Student: The target is a phage NinX family protein from an unclassified Halomonas: MRVKTSELEGAALDWAVAKAVKAECYFTADIEWWKSPHRFAASSSWIFGGHLIDEYNIEIMRAGHEVWAKVAGLRDAACDGRTALEATCRAVVRHLLGNDVDVPEELCSE

The starting minibinder is: MKDFSELIKSSVKYAKKQMTQEELEEFLAEVIELLDFFPEEVSDEDVEDLEEDIKRIIEILKALLKARKSQ

In silico complex, binder last:
Amino acid sequence: MRVKTSELEGAALDWAVAKAVKAECYFTADIEWWKSPHRFAASSSWIFGGHLIDEYNIEIMRAGHEVWAKVAGLRDAACDGRTALEATCRAVVRHLLGNDVDVPEELCSE
Amino acid sequence: MKDFSELIKSSVKYAKKQMTQEELEEFLAEVIELLDFFPEEVSDEDVEDLEEDIKRIIEILKALLKARKSQ
């Protein structure tokens, strides 16, 4: 299922991050794993997602309760999110995979 | 299991610079909860070393929170 990267959230976003970074040690094809609370939840866990900020040189911008993230030094528009991790993950996925991602349908209807 | 420690340390780097008070509280809670997955009966020295690293990180995060509340 094609999903706009700016609309990715939850398990679909976490899956997309793992796919984009191509890290075999934390990517799995097991859809039930990605539906579970034990998944590599980069978009909601500082333990799993916080390193992306340093690794991809992410700039985080805040105004009130609004937050955006982008790769530093590029002309790309910033990605918004409900949290810094969600915005960061969207920025990483857009940088590596583009504005649209093909996501397993099972992860999109949560 | 050095990979877990390195990931957490990268997040601590950003805790010192960019995290809000609320984000720091969330991060601290996550790291404390991580200790629940270490059984107390583990005899493997490498696992014990990782557990001690996690405890040290918890103290760092607690100190950051205290410093921000005092300022």

Tutor: All structures and outcomes here come from computational prediction, not measurement.

Student: Tell me plainly, does Y14→V + E30→L + V31→M help or harm binding?

Tutor: It harms predicted binding greatly, leaving no reliable pose. Binder Y14 rests on target I53, V31 grazes target I47, and E30 hydrogen-bonds to target S45 and the backbone of W46 and I47. Leucine cannot make those bonds, though any of these substitutions could contribute.

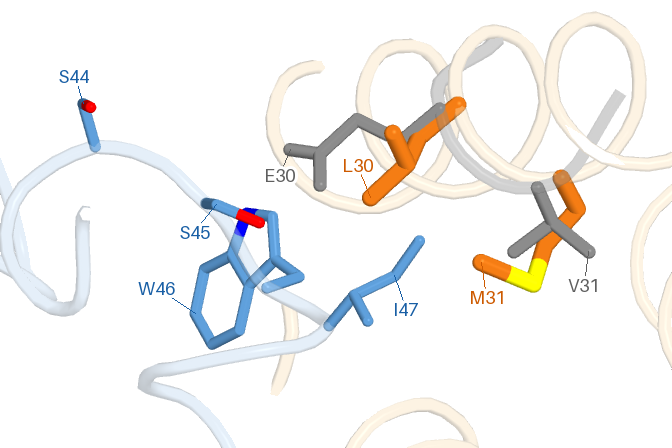
E30→L + V31→M overlaid on the earlier pose near target S44–I47, with old side chains gray, new ones orange and target residues blue. Here and below, any dashes link polar atoms that lie close in one sampled model; a bond that most other predictions lack is treated as absent in the text.

Student: My colleague thinks F4→W + Y14→H + V31→E binds more poorly than the starting design. True?

Tutor: Yes, far more poorly in the prediction, with no dependable placement. Binder F4 sits against target I47 and F48. Enlarging it, shrinking Y14 and putting a charge near target I47 may each disturb hydrophobic packing.

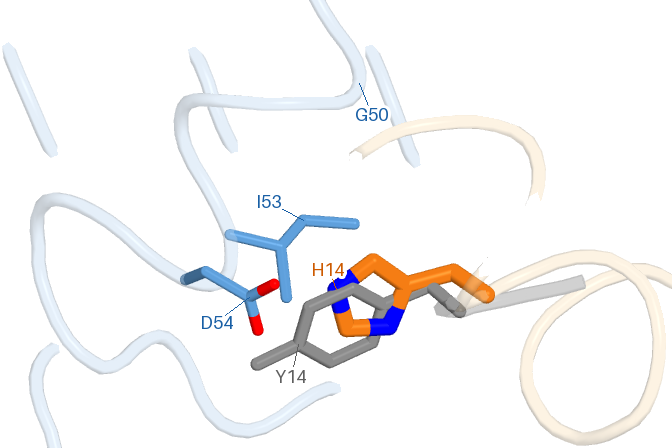
Y14→H beside target G50, I53 and D54.

Student: I need something at least as good as the start. Does L7→M + E23→A + L34→Q clear that bar?

Tutor: No, it is predicted to fall far short, with no convincing complex. Binder L7 touches target H51, L34 covers target I47, and E23 lies against target W46 while forming a salt bridge with R62. Alanine forfeits that bridge, one plausible cause.

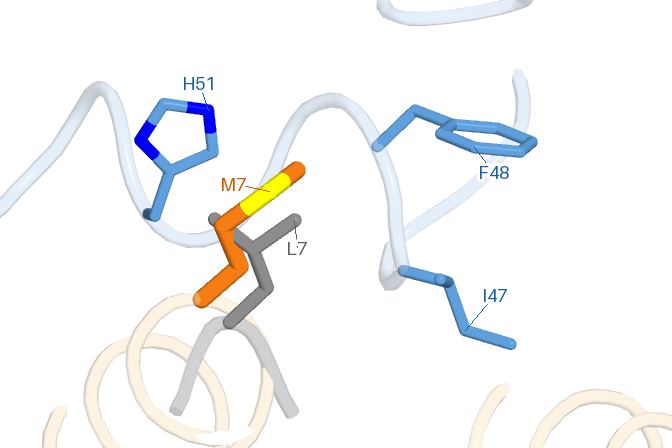
L7→M beside target I47, F48 and H51.

Student: Would L7→S + Y14→Q + E30→R strengthen the grip?

Tutor: No, the modelled grip weakens drastically and the pose becomes uncertain. The helix 1 substitutions offer less surface to target H51 and I53, while arginine reverses the charge that faces the backbone NH groups of target W46 and I47.

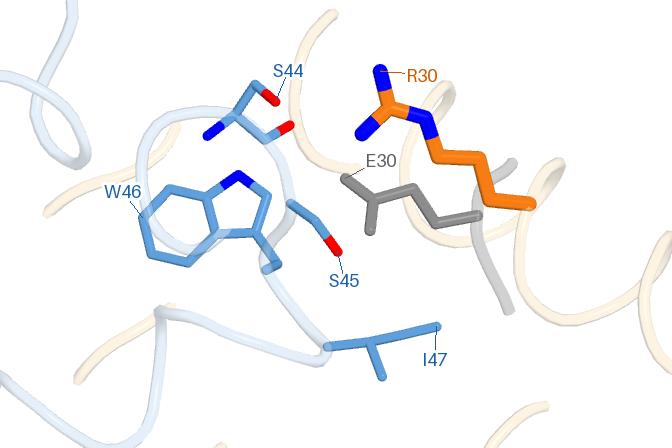
E30→R overlaid on the earlier pose near target S44–I47.

Student: Does E23→R + F27→Y help or harm?

Tutor: It does severe predicted harm; no trustworthy pose emerges. Both binder residues, on helix 2, lie against target W46. Arginine probably repels target R62, and tyrosine adds a hydroxyl to a hydrophobic contact.

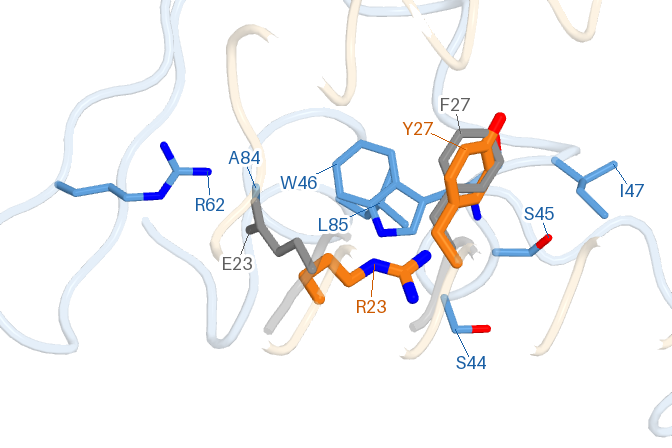
E23→R + F27→Y overlaid on the earlier pose near target W46 and R62.

Student: Is my colleague right that S10→M + E26→Q binds more poorly than the start?

Tutor: No, it is predicted to bind more strongly and becomes the current lead. Binder M10 keeps serine's contact with target H51. Where E26 only brushed target W46, Q26 packs against it and hydrogen-bonds to the backbone of target S44, perhaps because an amide can donate a hydrogen bond. Binder L7 also reaches target F27, while binder Q18 loses its backbone bond to target R62.

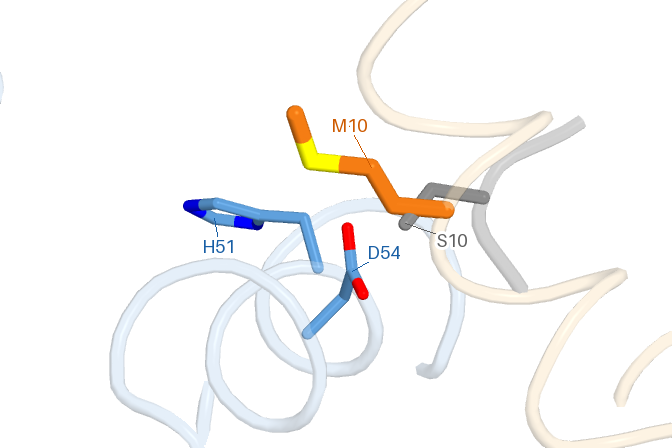
S10→M beside target H51 and D54.

Student: Does S11→T at least match the current lead?

Tutor: Yes, it surpasses it in the prediction and is carried forward. Binder S11 touches target G50 and hydrogen-bonds to the backbone of W46 and H51. Threonine keeps the G50 contact and H51 bond but trades the W46 bond for packing, so its extra methyl probably improves the fit. Binder Q26 also gains a hydrogen bond to target W46, and T20 meets target R62.

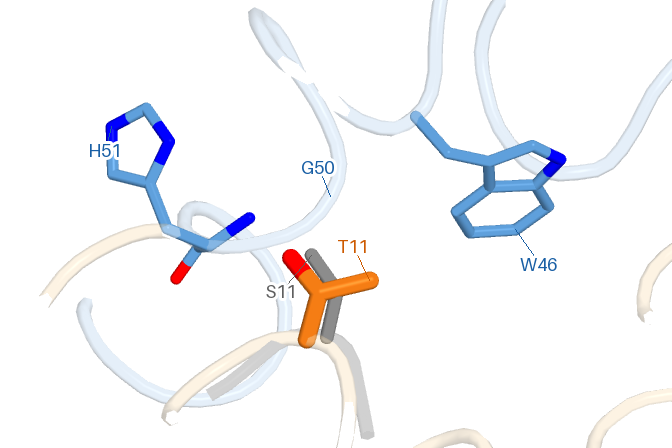
S11→T beside target W46, G50 and H51.

Student: Would Q18→G + L34→D tighten the hold?

Tutor: No, the computed hold is far weaker, without a credible pose. Binder Q18 only skims target I60 and R62, but glycine may loosen helix 1. Aspartate replaces leucine with a charge against hydrophobic target I47.

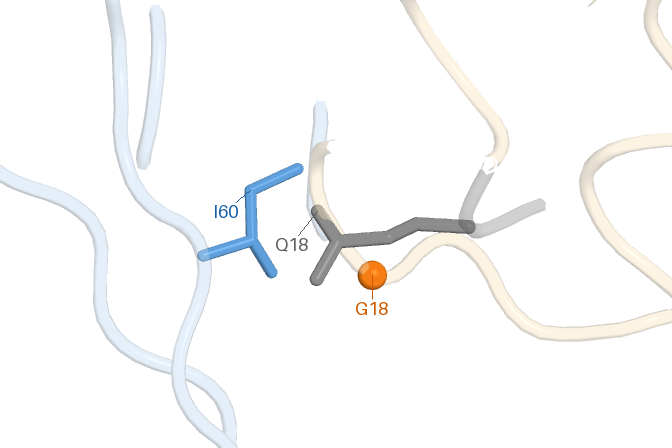
Q18→G beside target I60.

Student: Plainly, does L7→Q + I57→T + K66→A help or harm?

Tutor: It helps predicted binding, making this mutant the current lead. Binder Q7 packs against target H51 as leucine does, and positions 57 and 66, on helix 3, make no lasting target contact before or after. The contacts don't explain the gain.

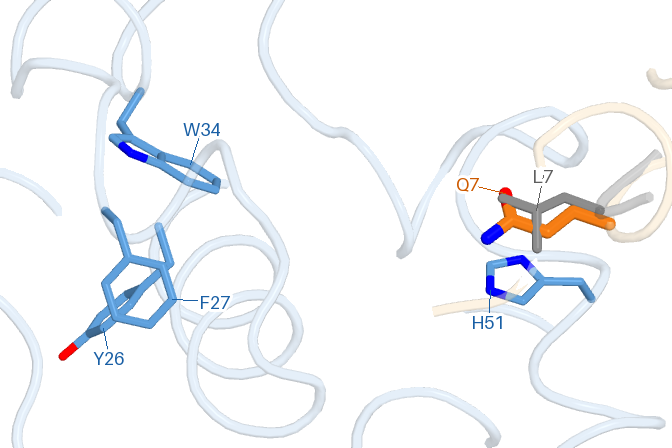
L7→Q beside target Y26, F27, W34 and H51.

Student: My colleague expects poorer binding from M1→E + E23→R + E30→F. Do you agree?

Tutor: Yes, predicted binding is far poorer, with no settled pose. Binder M1 touches target A23, but the likelier trouble is removing the carboxylates that bind target R62 and the S45–I47 stretch.

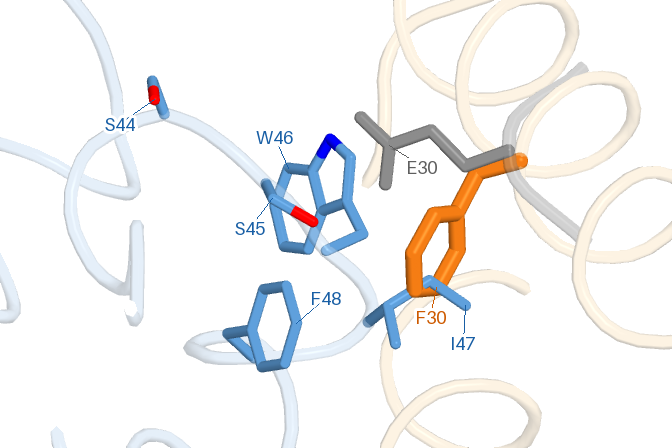
E30→F overlaid on the earlier pose near target S44–F48.

Student: Is M1→R + Y14→W + V31→L at least as good as the current lead?

Tutor: No, it falls short in the prediction. Binder W14 retains tyrosine's packing on target W46, I53 and I60 but lacks its hydrogen bond to R62, which may matter. R1 leaves target A23, and although L31 packs against target I47, binder F27 loses that contact.

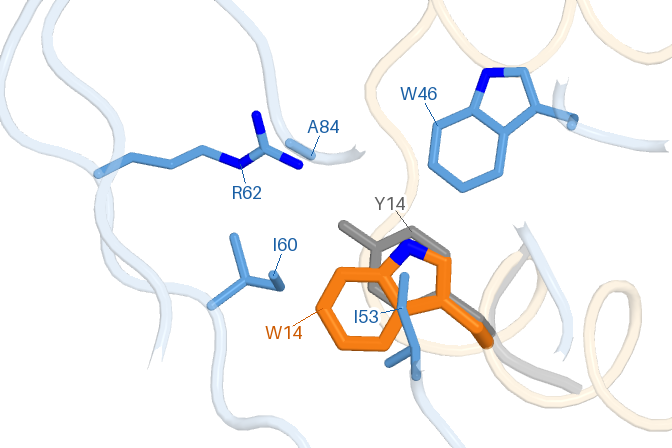
Y14→W beside target W46, I53, I60 and R62.

Student: Would K17→R strengthen the grip?

Tutor: No, predicted binding stays roughly where it was, so the current lead stands. The binder's lysine has no persistent target contact, and arginine merely grazes target I53.

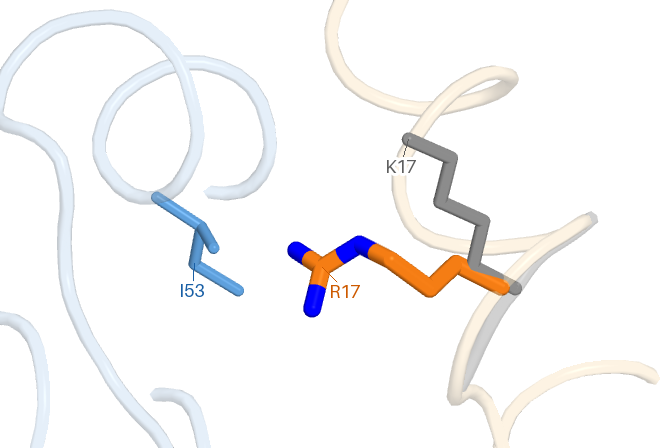
K17→R beside target I53.

Student: Does M1→S + F4→L + A63→M help or harm?

Tutor: It helps, by prediction, and becomes the current lead. Yet binder S1 gives up the contact with target A23, L4 only brushes target I47 where phenylalanine packs against it, and position 63 stays clear of the target. These contacts leave the improvement unexplained.

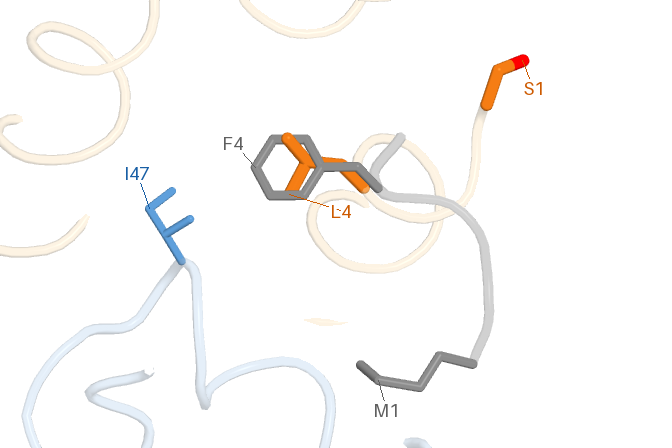
M1→S + F4→L near target I47, with the old binder overlaid on the new pose.

Student: Does Q18→I + F27→Y + E30→P bind more poorly, as my colleague suspects?

Tutor: Yes, much more poorly in the model, which finds no reliable placement. Proline removes binder E30's hydrogen bonds and may kink helix 2. Meanwhile Y27 alters a contact with target W46, and I18 replaces a residue that hardly meets the target.

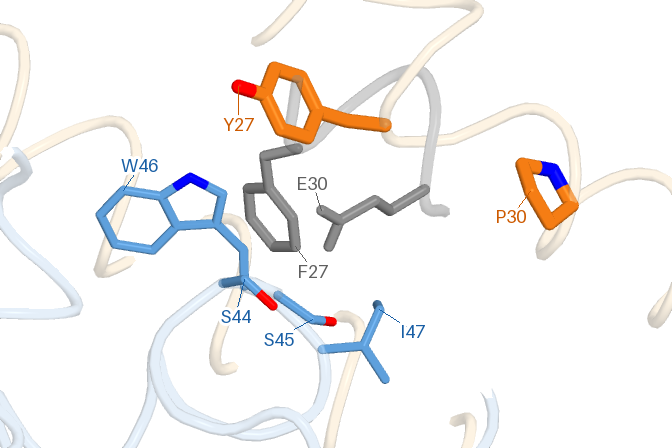
E30→P + F27→Y overlaid on the earlier pose near target S44–I47.

Student: Does Q26→L + F27→W + V31→R meet the standard of the current lead?

Tutor: No, it is predicted to miss by far, with its pose unresolved. Leucine cannot reproduce binder Q26's hydrogen bonds to target S44 and W46. Tryptophan may crowd target W46, and arginine brings charge near target I47.

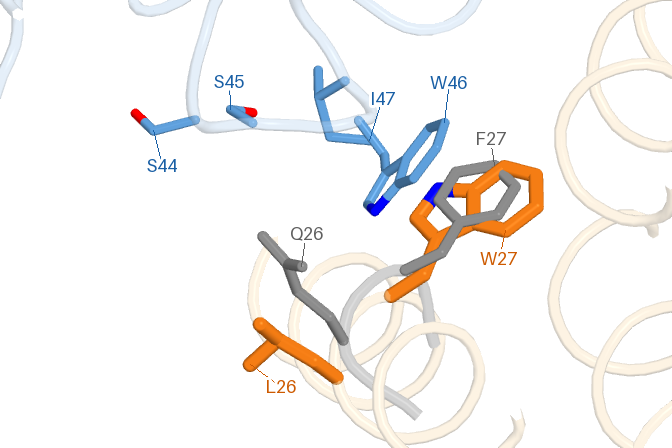
F27→W + Q26→L overlaid on the earlier pose near target S44–I47.

Student: Would T11→H + M19→F + E30→A give a firmer grip?

Tutor: No, the predicted grip is far weaker and no dependable complex forms. Histidine may be too bulky for binder T11's place against target G50, phenylalanine stiffens the contact that loop residue M19 makes with target W46, and alanine removes binder E30's carboxylate.

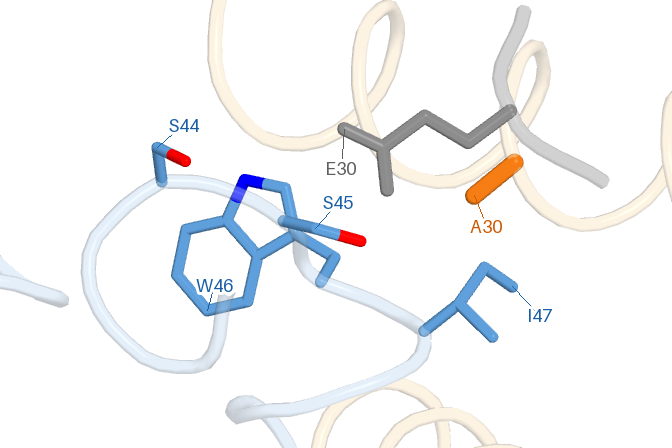
E30→A overlaid on the earlier pose near target S44–I47.

Student: Help or harm from Q7→N + V31→F + L34→Y?

Tutor: Harm, in the prediction. Binder N7 still touches target H51, and both new rings pack against target I47, which their predecessors only graze. More contact need not mean a better fit, and the cause is unclear.

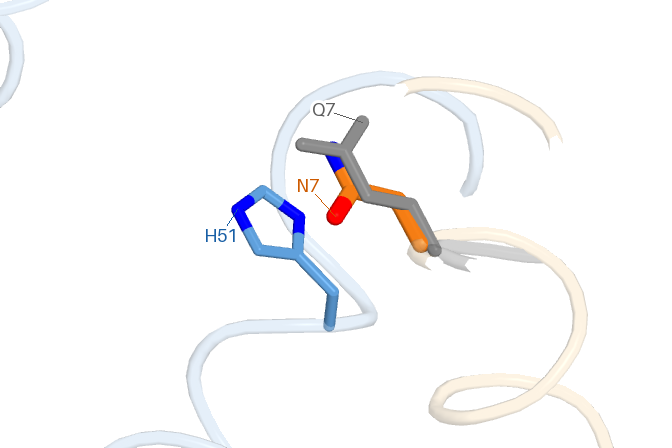
Q7→N beside target H51.

Student: My colleague says L4→I + E30→D + L34→F binds more poorly. Is that so?

Tutor: No, predicted binding is comparable, and the current lead stays. Binder D30 still touches target S45 and bonds to the W46 backbone, but loses the bonds to S45 and I47. Binder I4 reaches target F48, F34 covers I47 and F48, I8 and V31 meet I47, and F37 meets H38. Those gains may offset the shorter acid and the lost contacts of binder K13 with target D54 and binder Y14 with target I60.

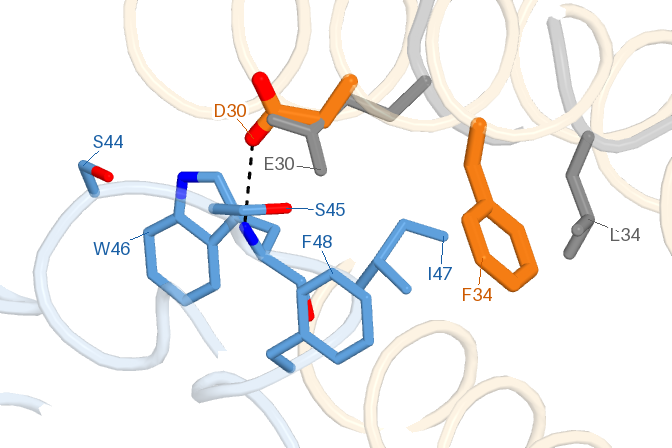
E30→D + L34→F beside target S44–F48.

Student: Does L4→V + E30→V at least equal the current lead?

Tutor: No, it is predicted to fall far below, with no convincing pose. Binder L4 scarcely touches target I47, so losing binder E30's hydrogen bonds is the likelier cause.

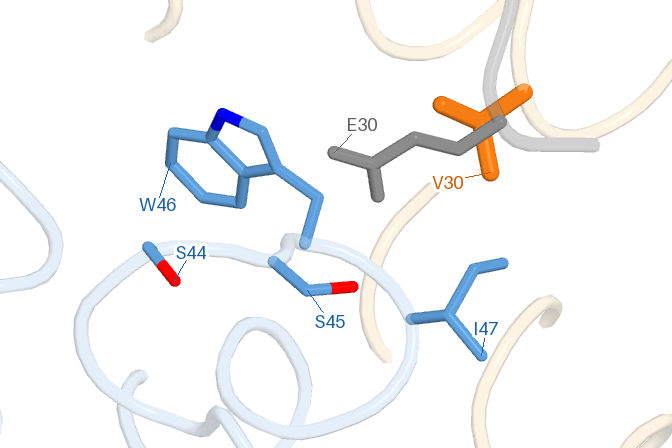
E30→V overlaid on the earlier pose near target S44–I47.

Student: Which design is best overall?

Tutor: The one carrying M1→S + F4→L + L7→Q + S10→M + S11→T + E26→Q + I57→T + A63→M + K66→A. Its modelled interface is confident, and its predicted binding is far better than the start's: SKDLSEQIKMTVKYAKKQMTQEELEQFLAEVIELLDFFPEEVSDEDVEDLEEDIKRTIEILKMLLAARKSQ

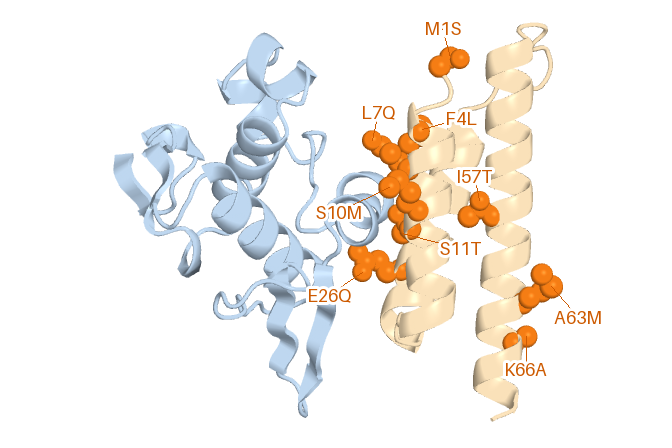
The final complex, target pale blue and binder pale orange, with side chains that differ from the start as orange spheres.

Student: What does this target want from a binder?

Tutor: The predictions favor surrounding target W46 with binder T11, Y14, M19, E23, Q26, F27 and E30. Position 30 seems to need an acid for the backbone at the start of the target's helix: every non-acidic replacement comes with a lost pose, though none is tested alone.

On the binder, they also favor an acid at 23 and a tyrosine at 14 to engage target R62, an amide at 26 for target S44, and hydrophobic residues at 19 and 27. Threonine at 11 is the only improvement isolated to one substitution. Binder Q7 and M10 cover target H51, while K13 pairs with target D54.

They argue against positive charge facing target R62, charged residues at binder 31 and 34 beside target I47, and simply adding bulky rings, although each warning rests on combined substitutions.